Scientist: The target is a DUF2845 domain-containing protein from Alteromonadaceae: MRFFGFLLFFISISALATDTTRVRNVKCKGGWVTEGTSKLEVISYCGQPKFSDITSGANMVKNEDLLFVIKRKDYIISFSGGKVTHIGMIK
The starting binder is a nanobody, numbered sequentially: QVQLVESGGGLVQAGGSLRLSCAASGFTGRRKIYAWYRQAPGKEREWVAAINSRGGSTRYADSVKGRFTISRDNAKNTVYLQMNSLKPEDTAVYYCNVIVMRPGGPARAYWGQGTQVTVSA

A model of the two together, with the target as the first chain:
């Protein structure tokens, strides 16, 4: 007779990870944002972002990642050269 | 492997202070946003504060401006949330969040397990 071994799981504390969901567009009060929308239009349509981060890309092209809260959902809207390249919904 | 470990939560009386820490290990690359979120019982998760990967730019939800300060220690890969003048309305589970941007691909959101903050009247 052997005991059913108590299986000790050493739970390492790790982050829960999800990819953002890429969306083709998002509707703000002032209009729709899609890939190719200018940063000025995004600000006009959606208001000020909750947060922004700016880095240099290839050939000194400015990259920006802006955090928006739109209708209680969080979005990261990414820009290259002042134009939207990606819209991701944070789940 | 990537890990986010929150600490520093607890029970505090209204008007008191707490400092939350988020140890962020295993992250690479320069294009990341660190944030704190919170979720009160029966409510949706809400954004509280964010800081860029270099630590120079910060933003706050209106409900916490002037009371909370986010900061980052680059050498320790640790993000802090100093919470002053706490109110019962600040009672929530606080989550550390890192958004990692990837060229040409979806960003990836990483969440810690959360730390409870309870503010008694």
């Amino acid at each position: 007779m052997r005991f059913f071994g108590f299986l000790l799981f050493f739970i390492s504390i790790s982050a829960l990870a999800t990819d953002t969901t890429r969306v083709r567009n998002v509707k703000c009060k002032g209009g729709w944002v899609t890939e190719g929308t200018s940063k000025l239009e995004v600000i006009s349509y959606c208001g000020q972002p909750k947060f922004s981060d700016i880095t240099s890309g290839a050939n000194m092209v400015k990259n920006e990642d802006l955090l928006f809260v739109i209708k209680r959902k969080d979005y990261i809207i990414s820009f290259s050269g002042g134009k939207v390249t990606h819209i991701g919904m944070i789940k | 492997q990537v890990q986010l470990v929150e600490s520093g939560g607890g029970l505090v009386q209204a008007g008191g202070s707490l400092r939350l820490s988020c140890a962020a290990s295993g992250f690479t690359g320069r294009r990341k946003i660190y944030a704190w979120y919170r979720q009160a019982p029966g409510k949706e998760r809400e954004w509280v504060a964010a800081i860029n990967s270099r630590g120079g730019s910060t933003r706050y939800a209106d409900s916490v401006k002037g009371r909370f300060t986010i900061s980052r220690d680059n050498a320790k890969n640790t993000v802090y949330l100093q919470m002053n003048s706490l109110k019962p309305e600040d009672t929530a589970v606080y989550y550390c969040n890192v958004i990692v941007m990837r060229p040409g691909g979806p960003a990836r959101a990483y969440w810690g397990q959360g730390t409870q903050v309870t503010v008694s009247a």
Where does it sit?

Colleague: Mainly on target strands. CDR2 covers target F51 and D53, while CDR3 runs along target L16 to T20 and reaches I76 and I90. These structures and binding effects, however plausible, are computed rather than measured. The best design so far is our baseline.

Scientist: Binder S57, in CDR2, rests against target F51. How does S57->N compare with the start?

Colleague: It is predicted to bind more tightly and becomes the baseline. Asparagine keeps that contact and hydrogen-bonds to the target S52 backbone, probably thanks to its longer reach.

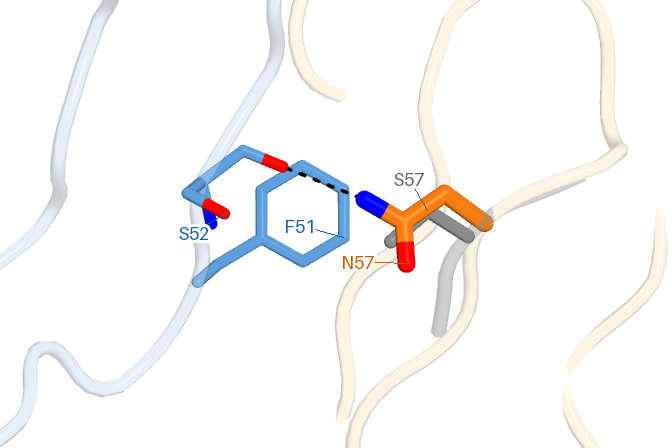
S57->N beside target F51 and S52, with the old side chain gray, the new orange and target residues blue. In every panel, a dashed line is a polar contact in that particular model; the discussion ignores those that don't recur across predictions.

Scientist: In CDR3, A107 hydrogen-bonds through its backbone to target T20. Does A107->V damage binding?

Colleague: No, predicted binding is stable, so the baseline stands. Valine keeps those bonds and packs against target T20 and H86, but neighbors lose contacts with target A17 and D19, perhaps canceling the gain.

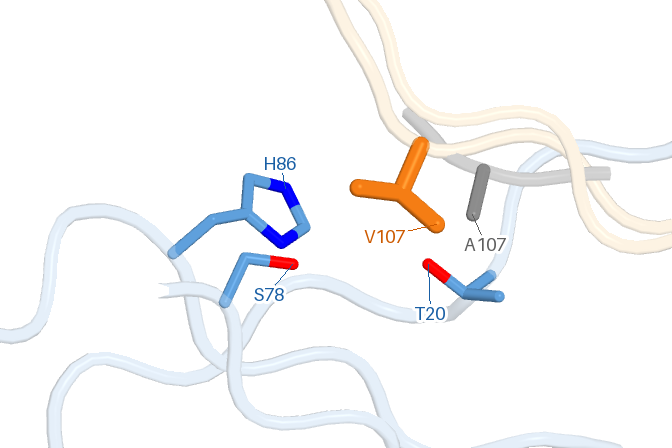
A107->V with target T20, S78 and H86.

Scientist: Nearby A109 pairs backbones with target T18. Better or worse after A109->E?

Colleague: Much worse, by prediction, with no reliable placement on the target. This strand pairing may leave little room for a larger, polar side chain.

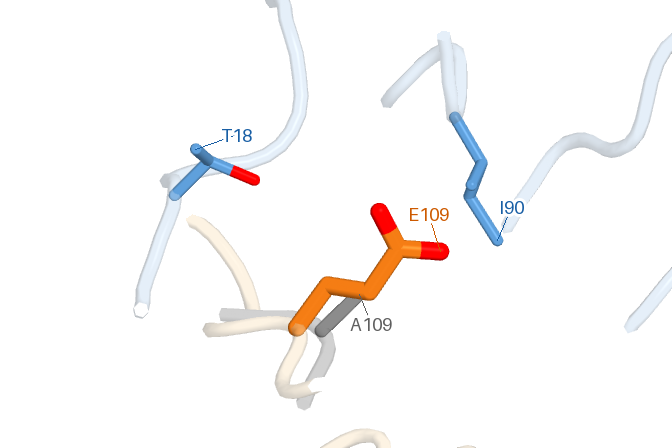
A109->E with target T18 and I90.

Scientist: I33 in CDR1 and N52 in CDR2 both touch target F51, and N52 hydrogen-bonds to target D53. Does I33->E/N52->K qualify as an improvement?

Colleague: It doesn't; predicted binding falls sharply, and the pose is uncertain. Charges may suit that aromatic patch poorly, though neither substitution is isolated.

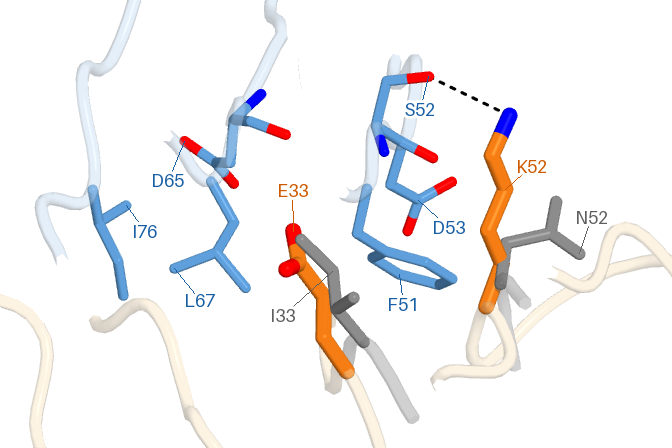
I33->E/N52->K amid target F51, D53 and D65.

Scientist: In CDR3, I99 contacts target I76 and I90, and P106 contacts target D19. How does I99->T/P106->V compare?

Colleague: It is expected to bind more weakly, without a dependable pose. Threonine offers less hydrophobic surface and valine loosens the backbone; either could be responsible.

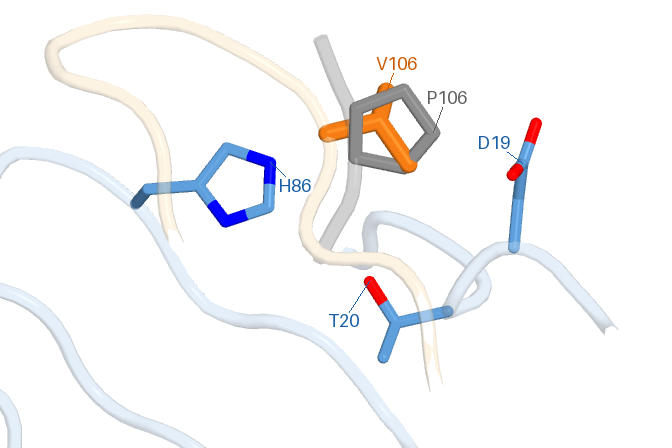
P106->V with target D19, T20 and H86.

Scientist: I99->L/R102->E changes that same isoleucine, plus a CDR3 arginine salt-bridged to target D19. Does binding suffer?

Colleague: No, it holds steady in the prediction, and the baseline stays. Leucine preserves the hydrophobic packing on target I76 and I90, while glutamate finds no lasting partner. The bridge seems dispensable in this combination.

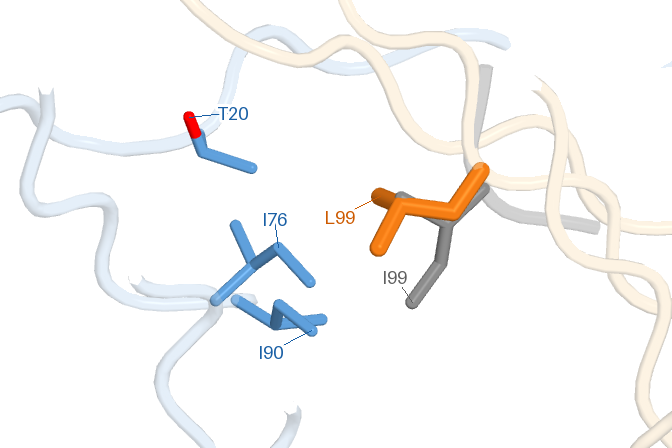
I99->L with target T20, I76 and I90.

Scientist: R54 in CDR2 only grazes target I54 and T55. Better or worse with R54->N?

Colleague: Neither; predicted binding is similar, so we keep arginine. Asparagine makes no steady contact, but there was probably little to lose.

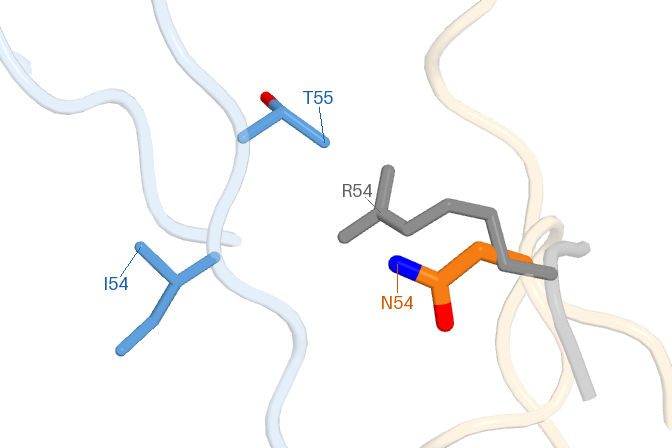
R54->N with target I54 and T55.

Scientist: R31 in CDR1 touches target N63 and salt-bridges to target D65, while I33 meets target F51. Would R31->L/I33->K make the cut?

Colleague: No, computed binding drops steeply, with no trustworthy pose. Losing a charge pair and putting lysine against an aromatic ring could each hurt.

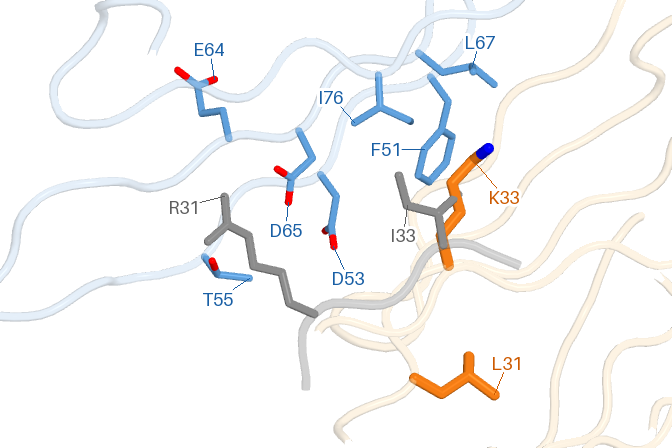
R31->L/I33->K overlaid on the baseline's pose, near target F51, D53 and D65.

Scientist: How does I33->L alone compare, at that same contact with target F51?

Colleague: It is predicted to bind more weakly. Leucine touches target F51 and D53, but binder N57 loses target F51 and binder W47 loses target L67. Shape seems to matter here, beyond hydrophobicity.

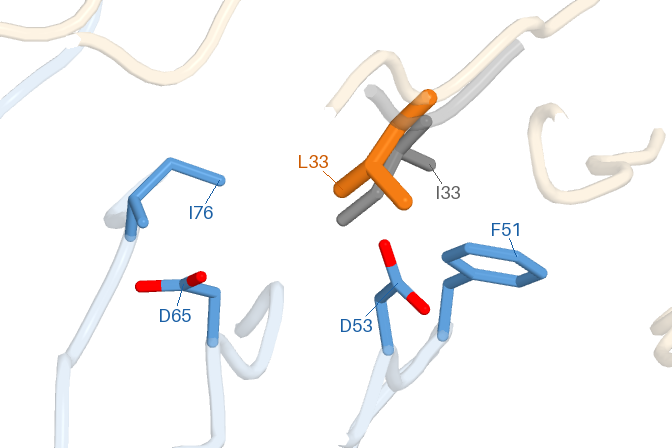
I33->L with target F51, D53, D65 and I76.

Scientist: R108 in CDR3 lies against target A17 and salt-bridges to target D19. Is R108->S damaging?

Colleague: It is; predicted binding suffers, and the placement becomes unclear. Serine presumably lacks the reach and charge to replace either contact.

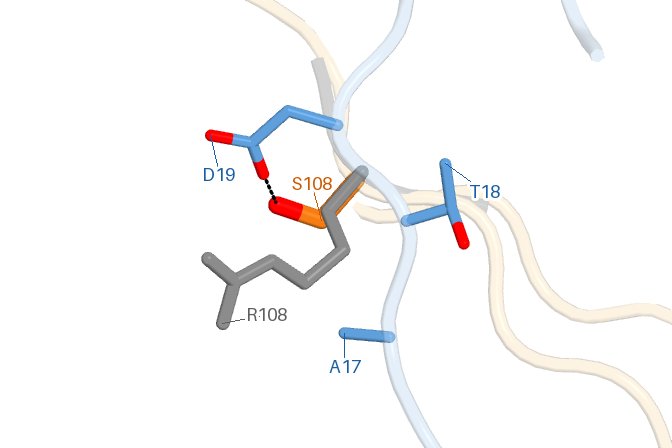
R108->S with target A17, T18 and D19.

Scientist: I99 packs against target I76 and I90, while G104 in CDR3 has no steady partner. Better or worse after I99->L/G104->P?

Colleague: Much better, by prediction, making this the baseline, with N57 retained. Leucine keeps both contacts, and proline just brushes target R22 and H86. Contacts hardly explain the gain. Proline might stiffen the loop, but neither substitution appears alone, so the credit belongs to the pair.

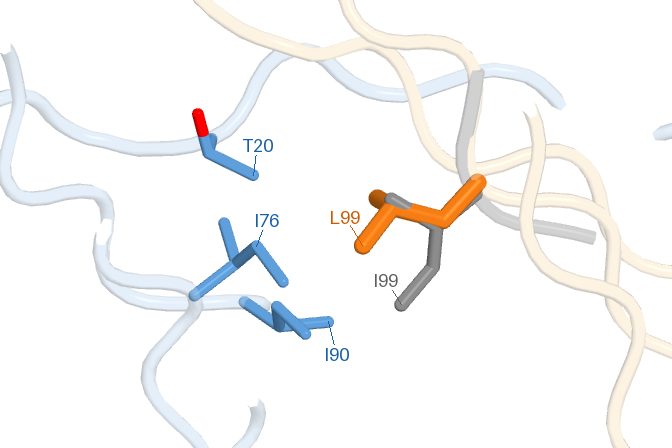
I99->L with target T20, I76 and I90.

Scientist: P106 still rests on target D19. Does P106->L count as an improvement?

Colleague: No, predicted binding goes far down. Leucine leaves target D19 and only skims target T20 and H86. Binder framework residues R45 and W47 also lose contacts, suggesting proline helps set the overall fit.

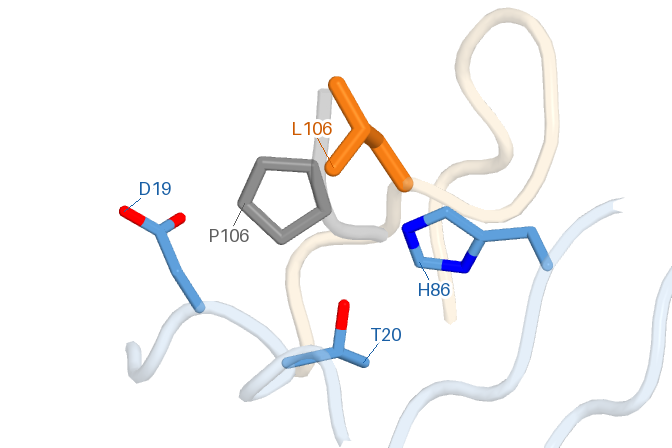
P106->L with target D19, T20 and H86.

Scientist: Y34 in CDR1 has no steady target contact. How does Y34->M/P106->L compare with the baseline?

Colleague: It is modeled as binding far more weakly. Methionine finds no partner, and leucine again misses target D19. P106->L alone is enough for a loss this large.

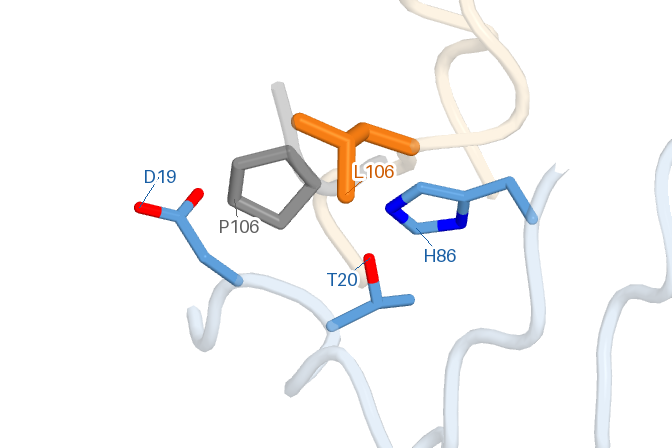
P106->L with target D19, T20 and H86.

Scientist: N52 touches target F51 and D53, hydrogen-bonding to the latter. Does N52->G hurt?

Colleague: It does; predicted binding declines. Glycine scarcely reaches either residue. Binder S53 picks up hydrogen bonds to target D53, but apparently cannot make up for the missing side chain.

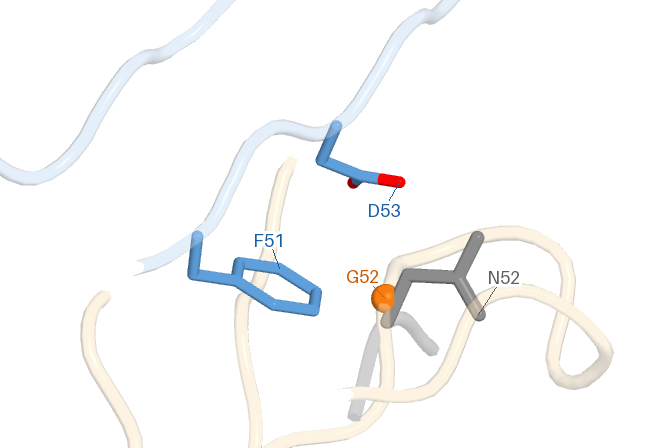
N52->G with target F51 and D53.

Scientist: R102 salt-bridges to target D19. Better or worse with R102->L?

Colleague: Far worse, the prediction says. Leucine has no steady contact, and binder P106 loses target D19. Yet I99->L/R102->E gives up the bridge without a predicted penalty, so charge alone can't explain this. Perhaps the position prefers polar residues, or the loop containing P104 is less forgiving.

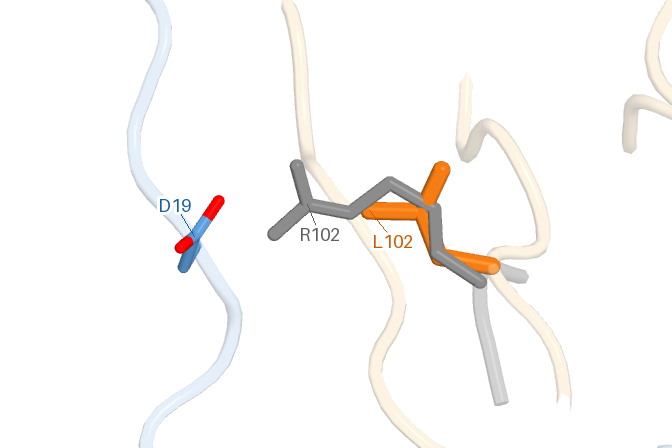
R102->L with target D19.

Scientist: M101 in CDR3 leans on target D65. Does M101->L qualify as a gain?

Colleague: It doesn't; expected binding goes down. Leucine adds contacts with target D53 and I76, but binder N52 loses its hold on target D53. The branched side chain may crowd that spot.

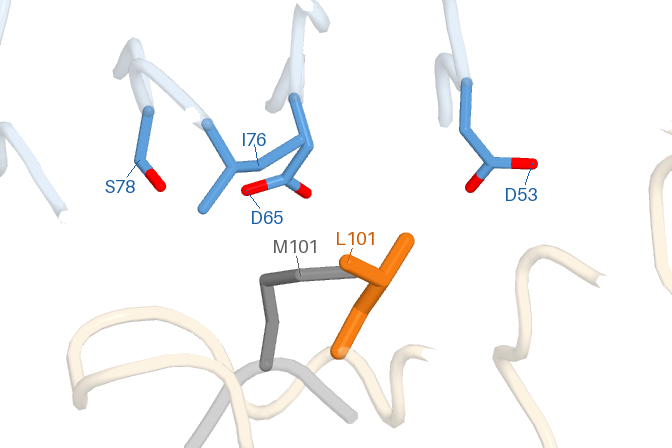
M101->L with target D53, D65, I76 and S78.

Scientist: Back at the backbone pairing with target T18, how does A109->N compare?

Colleague: It is predicted to bind more weakly. The pairing survives, but binder L99 loses target I90, and framework contacts go too. As with glutamate, extra polar bulk seems to fit poorly.

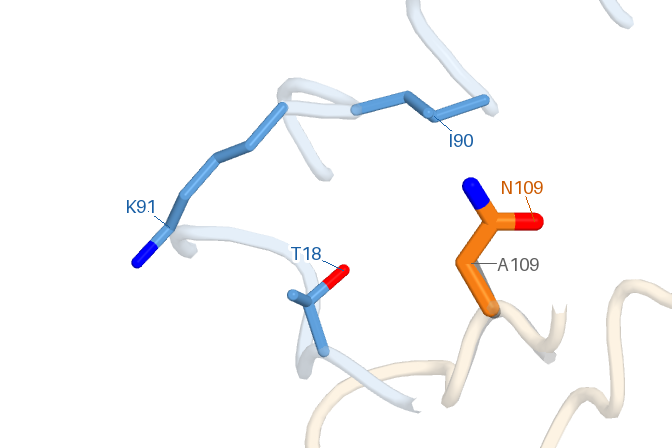
A109->N with target T18, I90 and K91.

Scientist: N52->G/P106->L alters the contacts with target F51, D53 and D19 together. Is that damaging?

Colleague: Yes, predicted binding suffers badly. Glycine only grazes target F51, and leucine target T20. Each is unfavorable alone, and neither rescues the other.

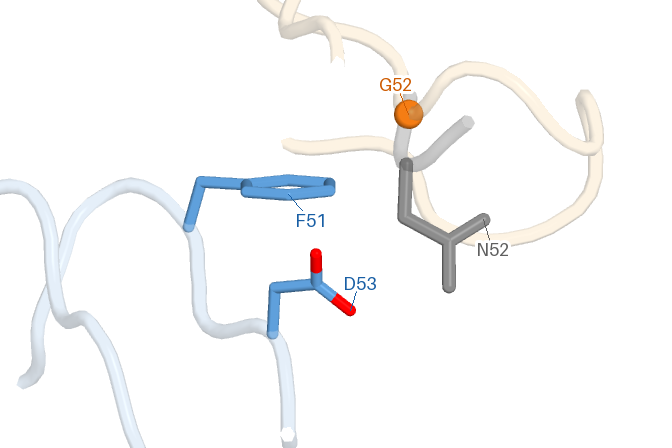
N52->G with target F51 and D53.

Scientist: R108 still meets target A17 and D19. Better or worse after R108->D?

Colleague: Much worse, as computed. Aspartate puts a negative charge near target D19, and binder P106 loses that contact too. Repulsion probably explains why it fares worse than serine.

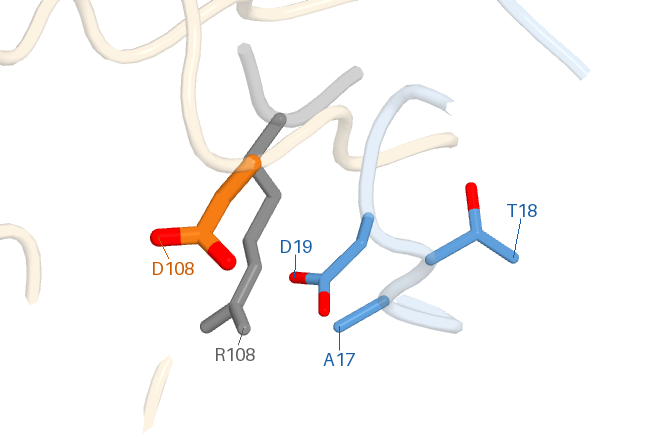
R108->D with target A17, T18 and D19.

Scientist: Which design comes out best?

Colleague: S57->N/I99->L/G104->P, predicted to bind far better than the start, though its modeled interface is only moderately certain: QVQLVESGGGLVQAGGSLRLSCAASGFTGRRKIYAWYRQAPGKEREWVAAINSRGGNTRYADSVKGRFTISRDNAKNTVYLQMNSLKPEDTAVYYCNVLVMRPPGPARAYWGQGTQVTVSA

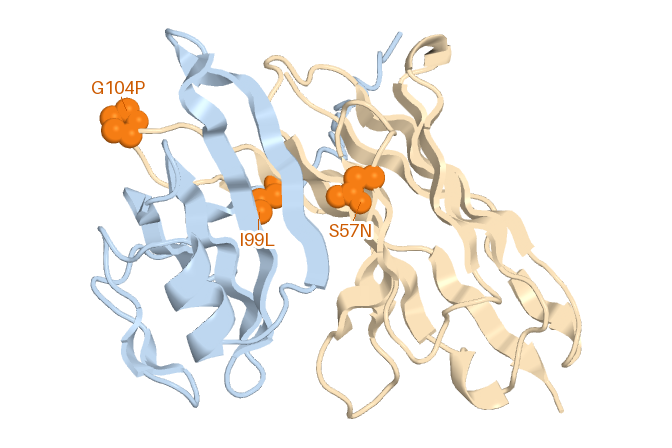
The final complex, with the target pale blue, the binder pale orange and substituted side chains as orange spheres.

Scientist: So what does this target want from a binder?

Colleague: The predictions favor a CDR3 that pairs backbones with target L16, T18 and T20, with a small alanine at binder 109, and P106 and R108 facing target D19. They favor binder L99, hydrophobic against target I76 and I90, together with P104, and flexible M101 beside target D65. Around target F51, they prefer binder I33 for its shape, with N52 and N57 hydrogen-bonding to target D53 and the target S52 backbone.

Binder positions 54 and 107 tolerate the swaps seen here. The predictions argue against a negative charge at 108, larger polar residues at 109, glycine at 52, and leucine at 33, 101, 102 or 106. Charges at 33 also look risky, though they appear only in paired substitutions.